# Reading a nanobody interface with a DUF600 protein

The target, a DUF600 family protein from Novosphingobium: MGSSDSADRQSNYRRIVDIIDEFVESDGKIFSYCMADDGFVSIAVYSEEGDHILRHDMLDKLSDPVLDAWYAEPKGKRWEYFELIINDADFTFDFTYPGEFDPDEGWSDRETRLLEKNLGRKPVDYGSAEGWVYPE

The starting nanobody: QVQLQESGGGSVQAGGSLRLSCVASGSSLSNSFVDWYRQAPGKQRELVAGIIGRGLTNYGDFVKGRFTISRDNAKNTVYLQMDSLKPEDTAVYYCAAGPLRSGGSGEIYWGHGTQVTVSS

Modelled complex:
């Protein structure tokens, strides 16, 4: 049972990667930031598009997979958020746990910082009629 | 079209109280995070308080129990109750909320800010 628990956890995160690979086409890196709590998930998926970044609406596709992965972690040892980089056939998860992040950083600033950390300071296309959003 | 509107700012003497409101139109706040930030002239923006999901809250260290963030989903509004105000609390207060999917793939929106002035 212990070895199947580890394999189950690995398969949950592979499922997240597989969904992103299926629905996000990009020649560049893909970055995802996902935050979860009991009954709540926030999902950001960005792809590097040369001189800009494209944000993909993956909430409906990733909400259940991300929550499943979060709930499958042992109670009391669940992550606060993860950063996922997908680059061609490779992917890397970096998990951050309660107590490991700056409590004085708001959630809005966190997402912006993580995006710039992982994909750099580039304009972001959110798909809105207002056009691209340029970094400050 | 999504908009965030802050209100409730003004002038108050040290030790007084104010209640700020952040009202969203064009999208629901019920499944988003909402942060309050403040910025004084010449200083960096800093977190005051945030609220997500089932009422999980976060407070900037300087708050030290003086402020309370709360949510009223029926009014699509987040409040910041500020008690025991000090001159150091003088700043423009902004709300930010997101990701809000109306009009795009999920963007963080910022209000225009409301001035709070605390006199000694």
């Amino acid at each position: 049972m212990g070895s199947s628990d580890s394999a189950d956890r690995q398969s949950n995160y592979r499922r997240i990667v597989d969904i992103i690979d299926e629905f996000v086409e990009s020649d560049g890196k893909i970055f995802s930031y996902c935050m979860a709590d009991d009954g709540f998930v926030s999902i950001a998926v960005y792809s590097e598009e040369g001189d800009h970044i494209l944000r993909h609406d993956m909430l409906d596709k990733l909400s259940d997979p991300v929550l499943d992965a979060w709930y499958a972690e042992p109670k009391g040892k669940r992550w606060e958020y993860f950063e996922l980089i997908i680059n061609d056939a490779d992917f890397t998860f970096d998990f951050t746990y309660p107590g490991e992040f700056d409590p004085d950083e708001g959630w809005s600033d966190r997402e912006t910082r993580l995006l710039e950390k992982n994909l750099g300071r580039k304009p972001v296309d959110y798909g809105s009629a207002e056009g691209w959003v340029y970094p400050e | 079209q999504v908009q965030l509107q802050e209100s409730g700012g003004g002038s108050v003497q040290a030790g007084g109280s104010l209640r700020l409101s952040c009202v969203a139109s064009g999208s629901s706040l019920s499944n988003s995070f909402v942060d309050w930030y403040r910025q004084a002239p010449g200083k960096q923006r800093e977190l005051v308080a945030g609220i997500i999901g089932r009422g999980l809250t976060n407070y900037g260290d300087f708050v030290k129990g003086r402020f309370t963030i709360s949510r009223d989903n029926a009014k699509n509004t987040v409040y910041l109750q500020m008690d025991s105000l000090k001159p150091e609390d003088t700043a423009v207060y902004y709300c930010a909320a997101g990701p809000l999917r109306s009009g795009g793939s999920g963007e963080i929106y910022w209000g225009h800010g409301t001035q709070v002035t605390v006199s000694s």

The target site spans strands bearing Met35, Phe40 and Arg55, helices bearing Trp107 to Asp109, and loops bearing Asp57 and Tyr126. Numbering is sequential along each chain, and CDR1 to CDR3 are the nanobody's binding loops.

All structures and binding changes here are computed, not observed. Each step mutates the running best, and its mutations carry forward only if predicted binding improves.

## Step 1

Does the variant with Ser30 to Arg, Gly104 to Ser and Glu107 to Gln represent an improvement?

Prediction: Yes, and it becomes the running best. In CDR3, Ser104 packs against target Tyr126, which glycine only grazed. Gln107 keeps its own Tyr126 contact while removing a negative charge near target Glu130, plausibly easing repulsion. Position 30, in CDR1, makes no steady contact either way. No single mutation can be credited.

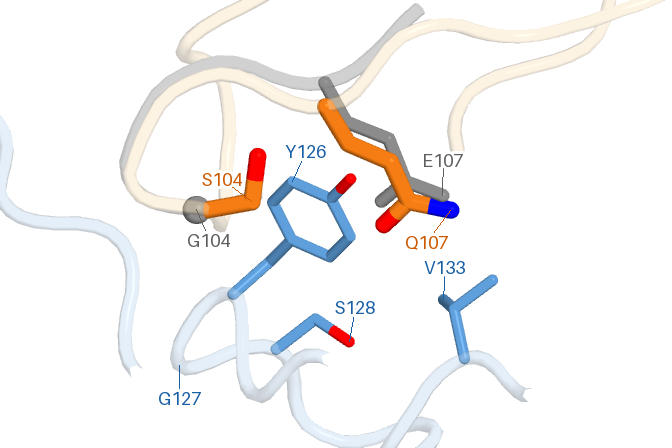
Glu107 to Gln and Gly104 to Ser near target Tyr126, with old side chains gray, new ones orange and target residues blue. Dashes in these pictures mark polar contacts in a single prediction; a bond that most other predictions lack is treated as absent in the text.

## Step 2

How would you rate Asp35 to Arg with Gly106 to Leu?

Prediction: Very harmful, most likely. The model finds no reliable pose. Asp35, in CDR1, hydrogen-bonds to the backbone of target Trp107 and Ser108 and to the Ser108 side chain, a role that a long, positive arginine probably cannot fill. CDR3's Gly106, whose backbone bonds to target Arg55, also gains bulk.

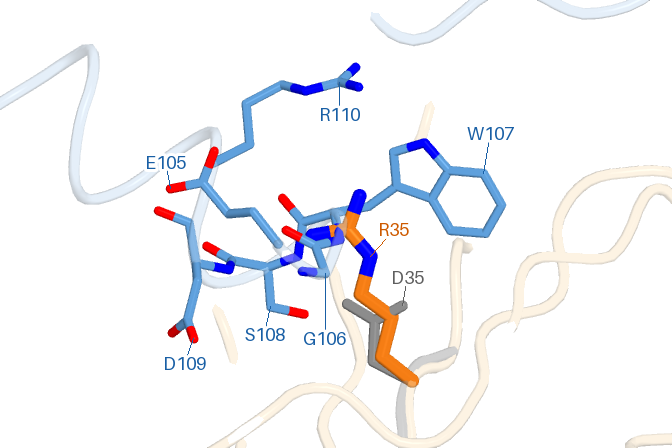
Asp35 to Arg, overlaid on the earlier pose near target Trp107 and Ser108.

## Step 3

Do Leu56 to Gln, Pro99 to Lys and Gly106 to Leu improve binding?

Prediction: No, they make it much worse, leaving the pose uncertain. Leu56 in CDR2 only brushes target Asp37 and Trp107, as Pro99 in CDR3 does target Ser42 and Arg55. Leu106 recurs from step 2, making it a suspect, though an unproven one.

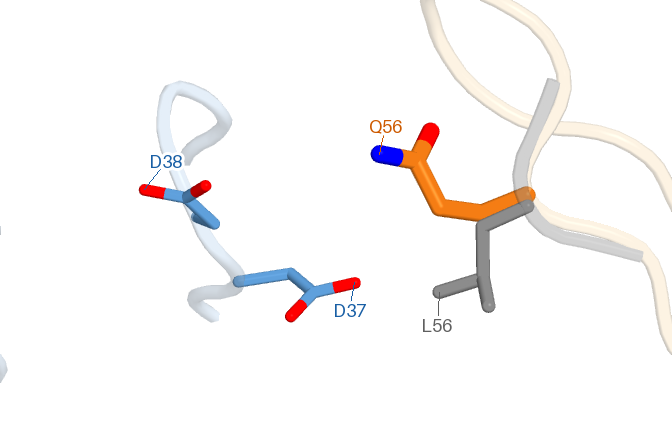
Leu56 to Gln, overlaid on the earlier pose near target Asp37 and Asp38.

## Step 4

True or false: Ser28 to Asn with Ser105 to Gly would outperform the running best.

Prediction: False, it would fall far short. Position 28, in CDR1, has no steady contact before or after. CDR3's Ser105 hydrogen-bonds to target Arg55 and Tyr126, and glycine loses those bonds. Binder Arg101 and Ser104 also lose packing, suggesting that the serine steadies the loop.

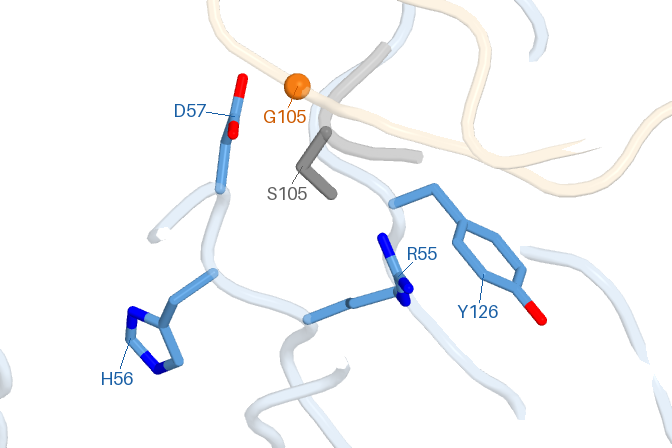
Ser105 to Gly beside target Arg55, Asp57 and Tyr126.

## Step 5

Gly50 to Phe, Ile52 to Phe and Ser105 to Asp: good idea or bad?

Prediction: Bad idea; binding drops sharply and no convincing pose emerges. In CDR2, Gly50 skims target Trp107, and Ile52 rests on target Met35, Phe40 and Trp107. Two new rings may crowd this hydrophobic patch, while Asp105 would bring negative charge beside target Asp57.

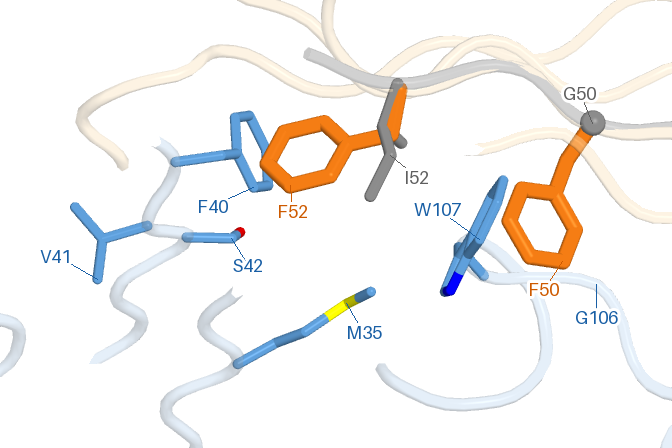
Ile52 to Phe and Gly50 to Phe, overlaid on the earlier pose near target Met35, Phe40 and Trp107.

## Step 6

What is the likely effect of Phe33 to Lys, Ile52 to Asn and Leu56 to Ile?

Prediction: Likely a large loss, with no dependable pose. CDR1's Phe33 packs against target Trp107 and Ser108. Making both it and Ile52 polar probably leaves the hydrophobic patch poorly covered. The conservative change at 56 cannot be judged separately.

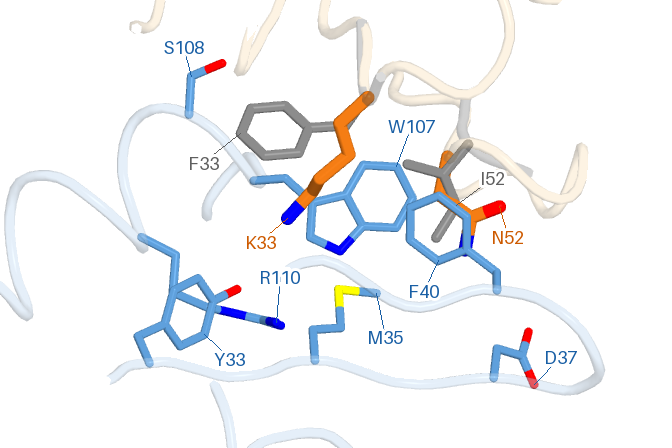
Phe33 to Lys and Ile52 to Asn, overlaid on the earlier pose near target Phe40 and Trp107.

## Step 7

Does the variant with Asn31 to Ile and Leu56 to Arg represent an improvement?

Prediction: No, a large regression. Arg56 gains salt bridges to target Asp37 and Glu80, but CDR1's position 31 loses its light touch on target Phe40. CDR3 also loosens, losing packing on target Asp57 and Tyr126 and a hydrogen bond to target Arg55. Those losses may outweigh the new charge pairs.

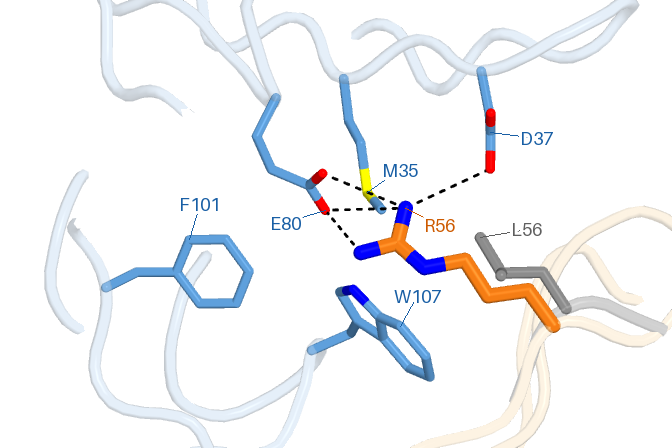
Leu56 to Arg near target Asp37 and Glu80.

## Step 8

How would you rate Asp35 to Ser with Ile108 to Leu?

Prediction: Very harmful, most likely, and the pose is unresolved. Serine is shorter and uncharged, so it probably cannot reproduce aspartate's hydrogen bonds. Leucine also reshapes a CDR3 side chain that packs against target Ser108 and Glu111.

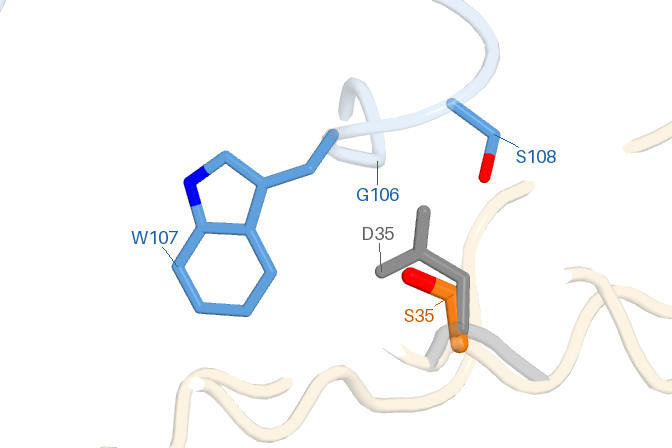
Asp35 to Ser, overlaid on the earlier pose near target Trp107 and Ser108.

## Step 9

Do Asn58 to His, Ala96 to Pro and Arg101 to Gly improve binding?

Prediction: No, they make it much worse. CDR2's His58 still packs on target Trp107, and CDR3's Pro96 gains packing on target Ser108. Gly101, however, gives up salt bridges to target Asp57 and Asp60 and contact with target Leu59, which seems the likeliest cost.

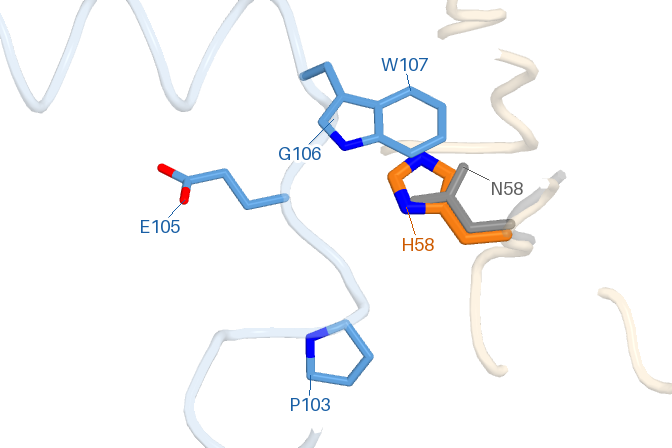
Asn58 to His near target Pro103 and Trp107.

## Step 10

True or false: Leu56 to Arg, Pro99 to Trp and Gly106 to Asp would outperform the running best.

Prediction: False, it would underperform badly. Arg56 again pairs with target Asp37 and Glu80, and Asp106 pairs with target Arg55. Yet Trp99 finds no steady contact, binder Arg101 lets go of target Asp57, and binder Ser104 leaves target Tyr126. Again, new salt bridges appear not to offset a disturbed CDR3.

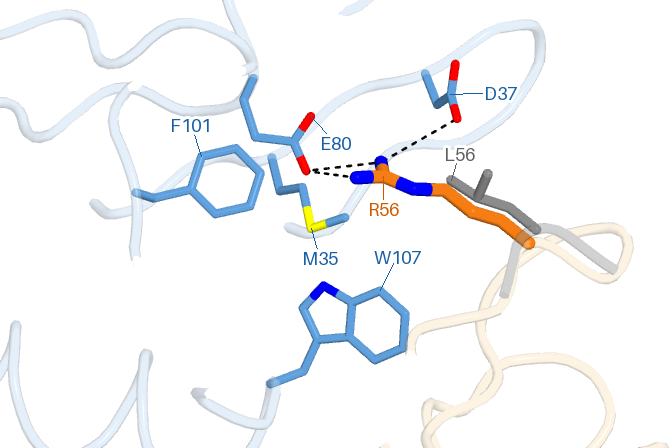
Leu56 to Arg beside target Asp37, Glu80 and Trp107.

## Step 11

Gly55 to Ser, Ser102 to Pro and Gln107 to Glu: good idea or bad?

Prediction: Bad idea; binding falls steeply, with no trustworthy pose. Gly55 in CDR2 and Ser102 in CDR3 have no steady contacts, but replacing them could restrict loop shape. Glu107 restores the charge removed in step 1, although the starting design held its pose with that residue.

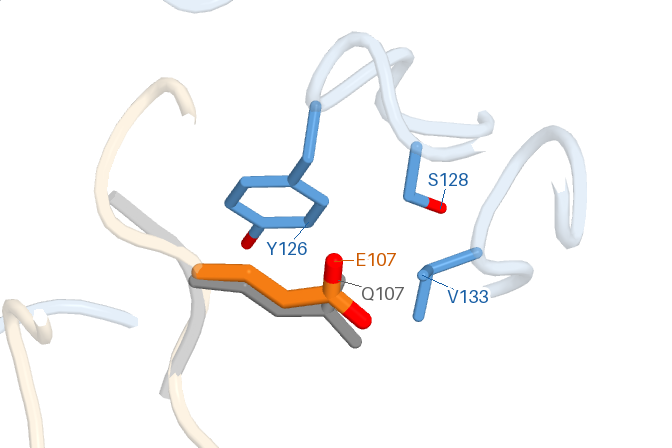
Gln107 to Glu near target Tyr126 and Ser128.

## Step 12

What is the likely effect of Gly50 to Leu with Gly106 to Met?

Prediction: Likely a large loss, and the model cannot settle on a pose. These glycines lie against target Trp107 and Arg55 respectively. Either site may lack room for a side chain or need glycine's backbone freedom.

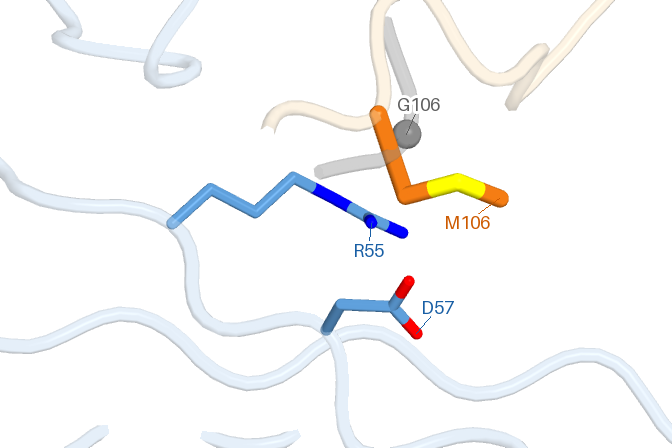
Gly106 to Met, overlaid on the earlier pose near target Arg55 and Asp57.

## Step 13

Does the variant with Gly103 to His and Ser104 to Met represent an improvement?

Prediction: No, a severe regression without a clear pose. CDR3's Gly103 skims target Gly127 to Ala129, while Ser104 rests on target Tyr126. Larger residues may not fit along this target loop.

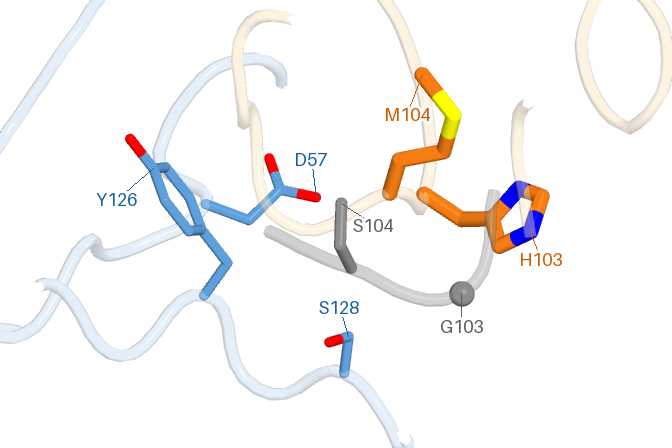
Gly103 to His and Ser104 to Met, overlaid on the earlier pose near target Tyr126 and Ser128.

## Step 14

How would you rate Phe33 to Val with Gln107 to Phe?

Prediction: Very harmful, most likely, with no credible pose. Valine removes the ring that meets target Trp107, while phenylalanine replaces a polar side chain packed on target Tyr126. Either could be responsible.

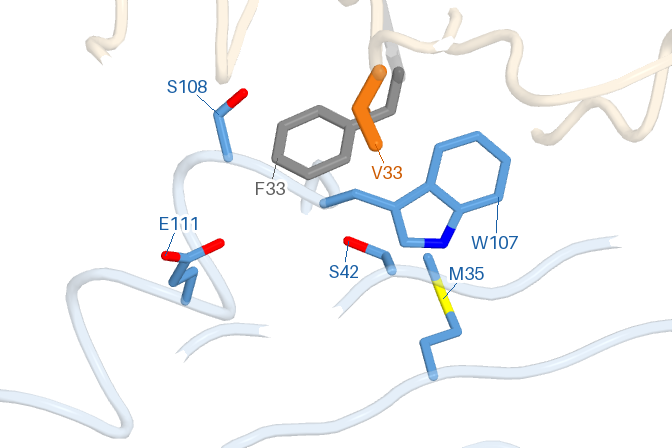
Phe33 to Val near target Trp107 and Ser108.

## Step 15

Do Gly50 to Ser and Ile52 to Leu improve binding?

Prediction: No, they make it much worse. Ser50 packs on target Trp107, and Leu52 keeps isoleucine's partners, so local contacts do not explain the drop. Farther away, CDR3 loses packing on target Asp57 and Tyr126 and a hydrogen bond to the latter, perhaps because the binder sits differently.

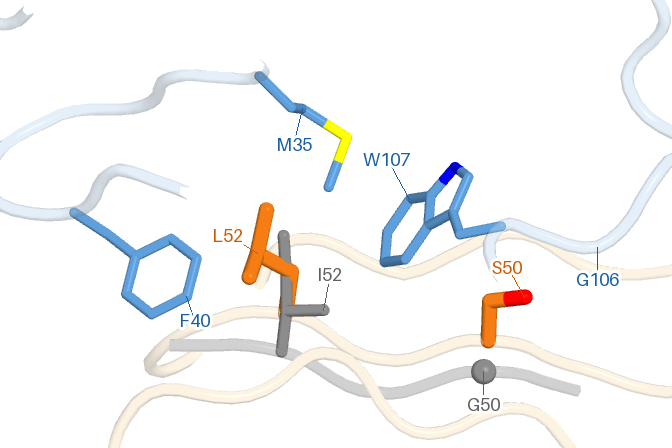
Ile52 to Leu and Gly50 to Ser near target Met35, Phe40 and Trp107.

## Step 16

True or false: Phe33 to His, Asp35 to Glu and Gly53 to Arg would outperform the running best.

Prediction: False, it would trail far behind, with its pose in doubt. Glutamate keeps the charge but may overshoot aspartate's hydrogen-bond partners. Histidine offers target Trp107 a smaller, more polar ring, and arginine adds bulk where CDR2 grazes target Phe40.

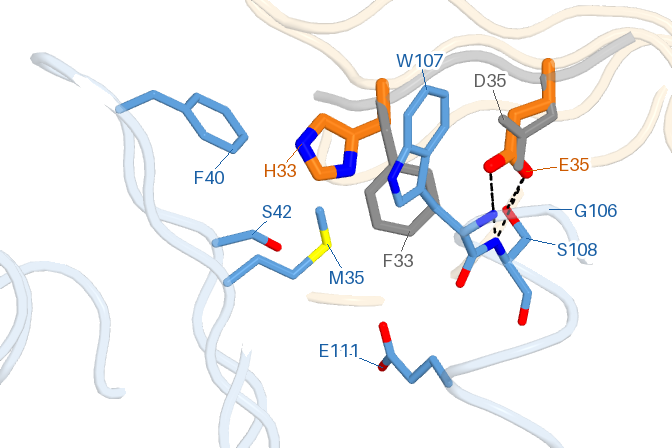
Asp35 to Glu and Phe33 to His near target Trp107 and Ser108.

## Step 17

Ala96 to His, Gly103 to Gln and Gln107 to Tyr: good idea or bad?

Prediction: Bad idea; binding drops heavily and no firm pose is found. All three enlarge CDR3 residues, beside target Ser108, Gly127 and Tyr126 respectively, so crowding is a plausible cause.

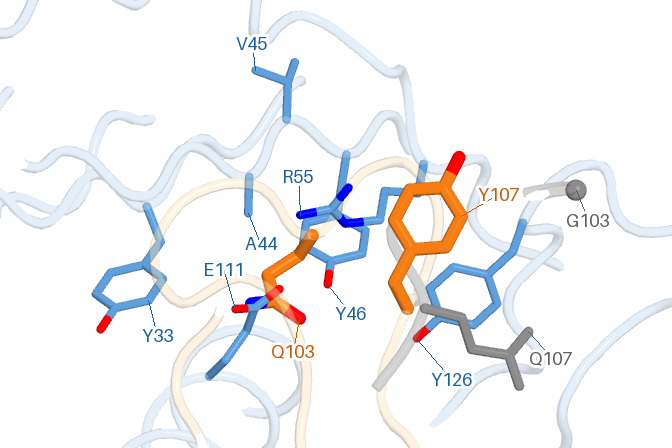
Gln107 to Tyr and Gly103 to Gln, overlaid on the earlier pose near target Arg55, Glu111 and Tyr126.

## Step 18

What is the likely effect of Phe33 to Tyr with Ile52 to Val?

Prediction: Likely a gain, making this the running best. Tyr33 keeps the ring's packing and adds a hydrogen bond to target Glu111. The smaller Val52 still contacts target Met35, Phe40 and Trp107. Binder Tyr37 gains a hydrogen bond to target Asp109, and binder Leu56 settles against target Trp107. The gain belongs to the pair, since neither mutation is tested alone.

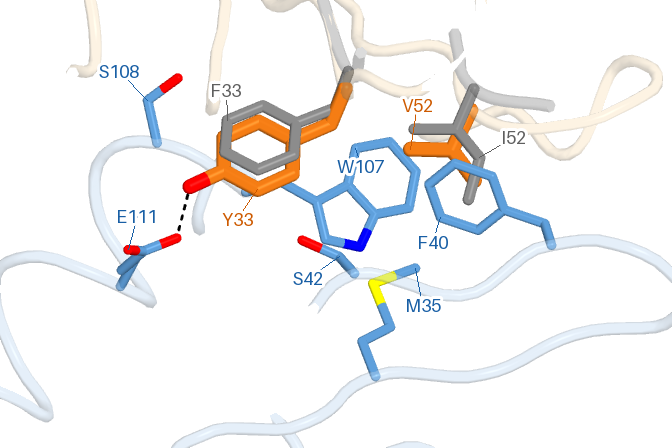
Phe33 to Tyr and Ile52 to Val near target Phe40, Trp107 and Glu111.

## The best design

Combining steps 1 and 18 gives a confidently modelled interface and far better predicted binding than the start.

The final sequence: QVQLQESGGGSVQAGGSLRLSCVASGSSLRNSYVDWYRQAPGKQRELVAGIVGRGLTNYGDFVKGRFTISRDNAKNTVYLQMDSLKPEDTAVYYCAAGPLRSGSSGQIYWGHGTQVTVSS

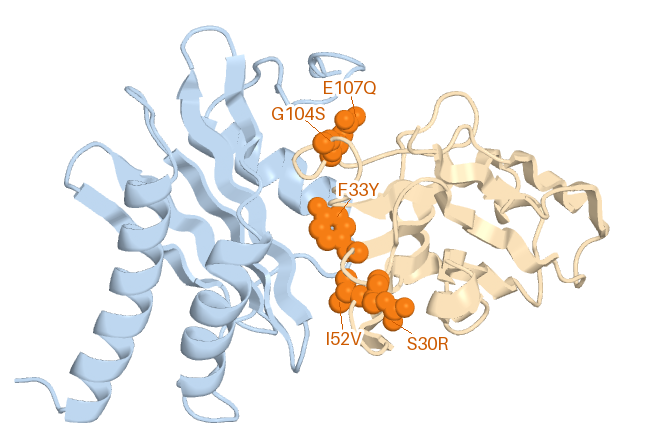
The final complex, with the target pale blue, the binder pale orange and side chains that differ from the start as orange spheres.

## What this target wants

Around target Trp107, the predictions favor a six-membered aromatic ring at binder position 33, best seen as tyrosine reaching target Glu111, and a compact, beta-branched hydrophobic residue at 52. They favor binder Asp35 for its hydrogen bonds to target Trp107 and Ser108. The framework's Tyr37 and Arg45 hold target Asp109, though neither is varied.

In CDR3, they favor Arg101 against target Asp57 and Asp60, small serines at 104 and 105, and neutral Gln107 beside target Tyr126.

They disfavor replacing binder glycines 50, 103 and 106, and gaining salt bridges at the expense of CDR3's existing contacts. Because every step combines mutations, these preferences remain inferences.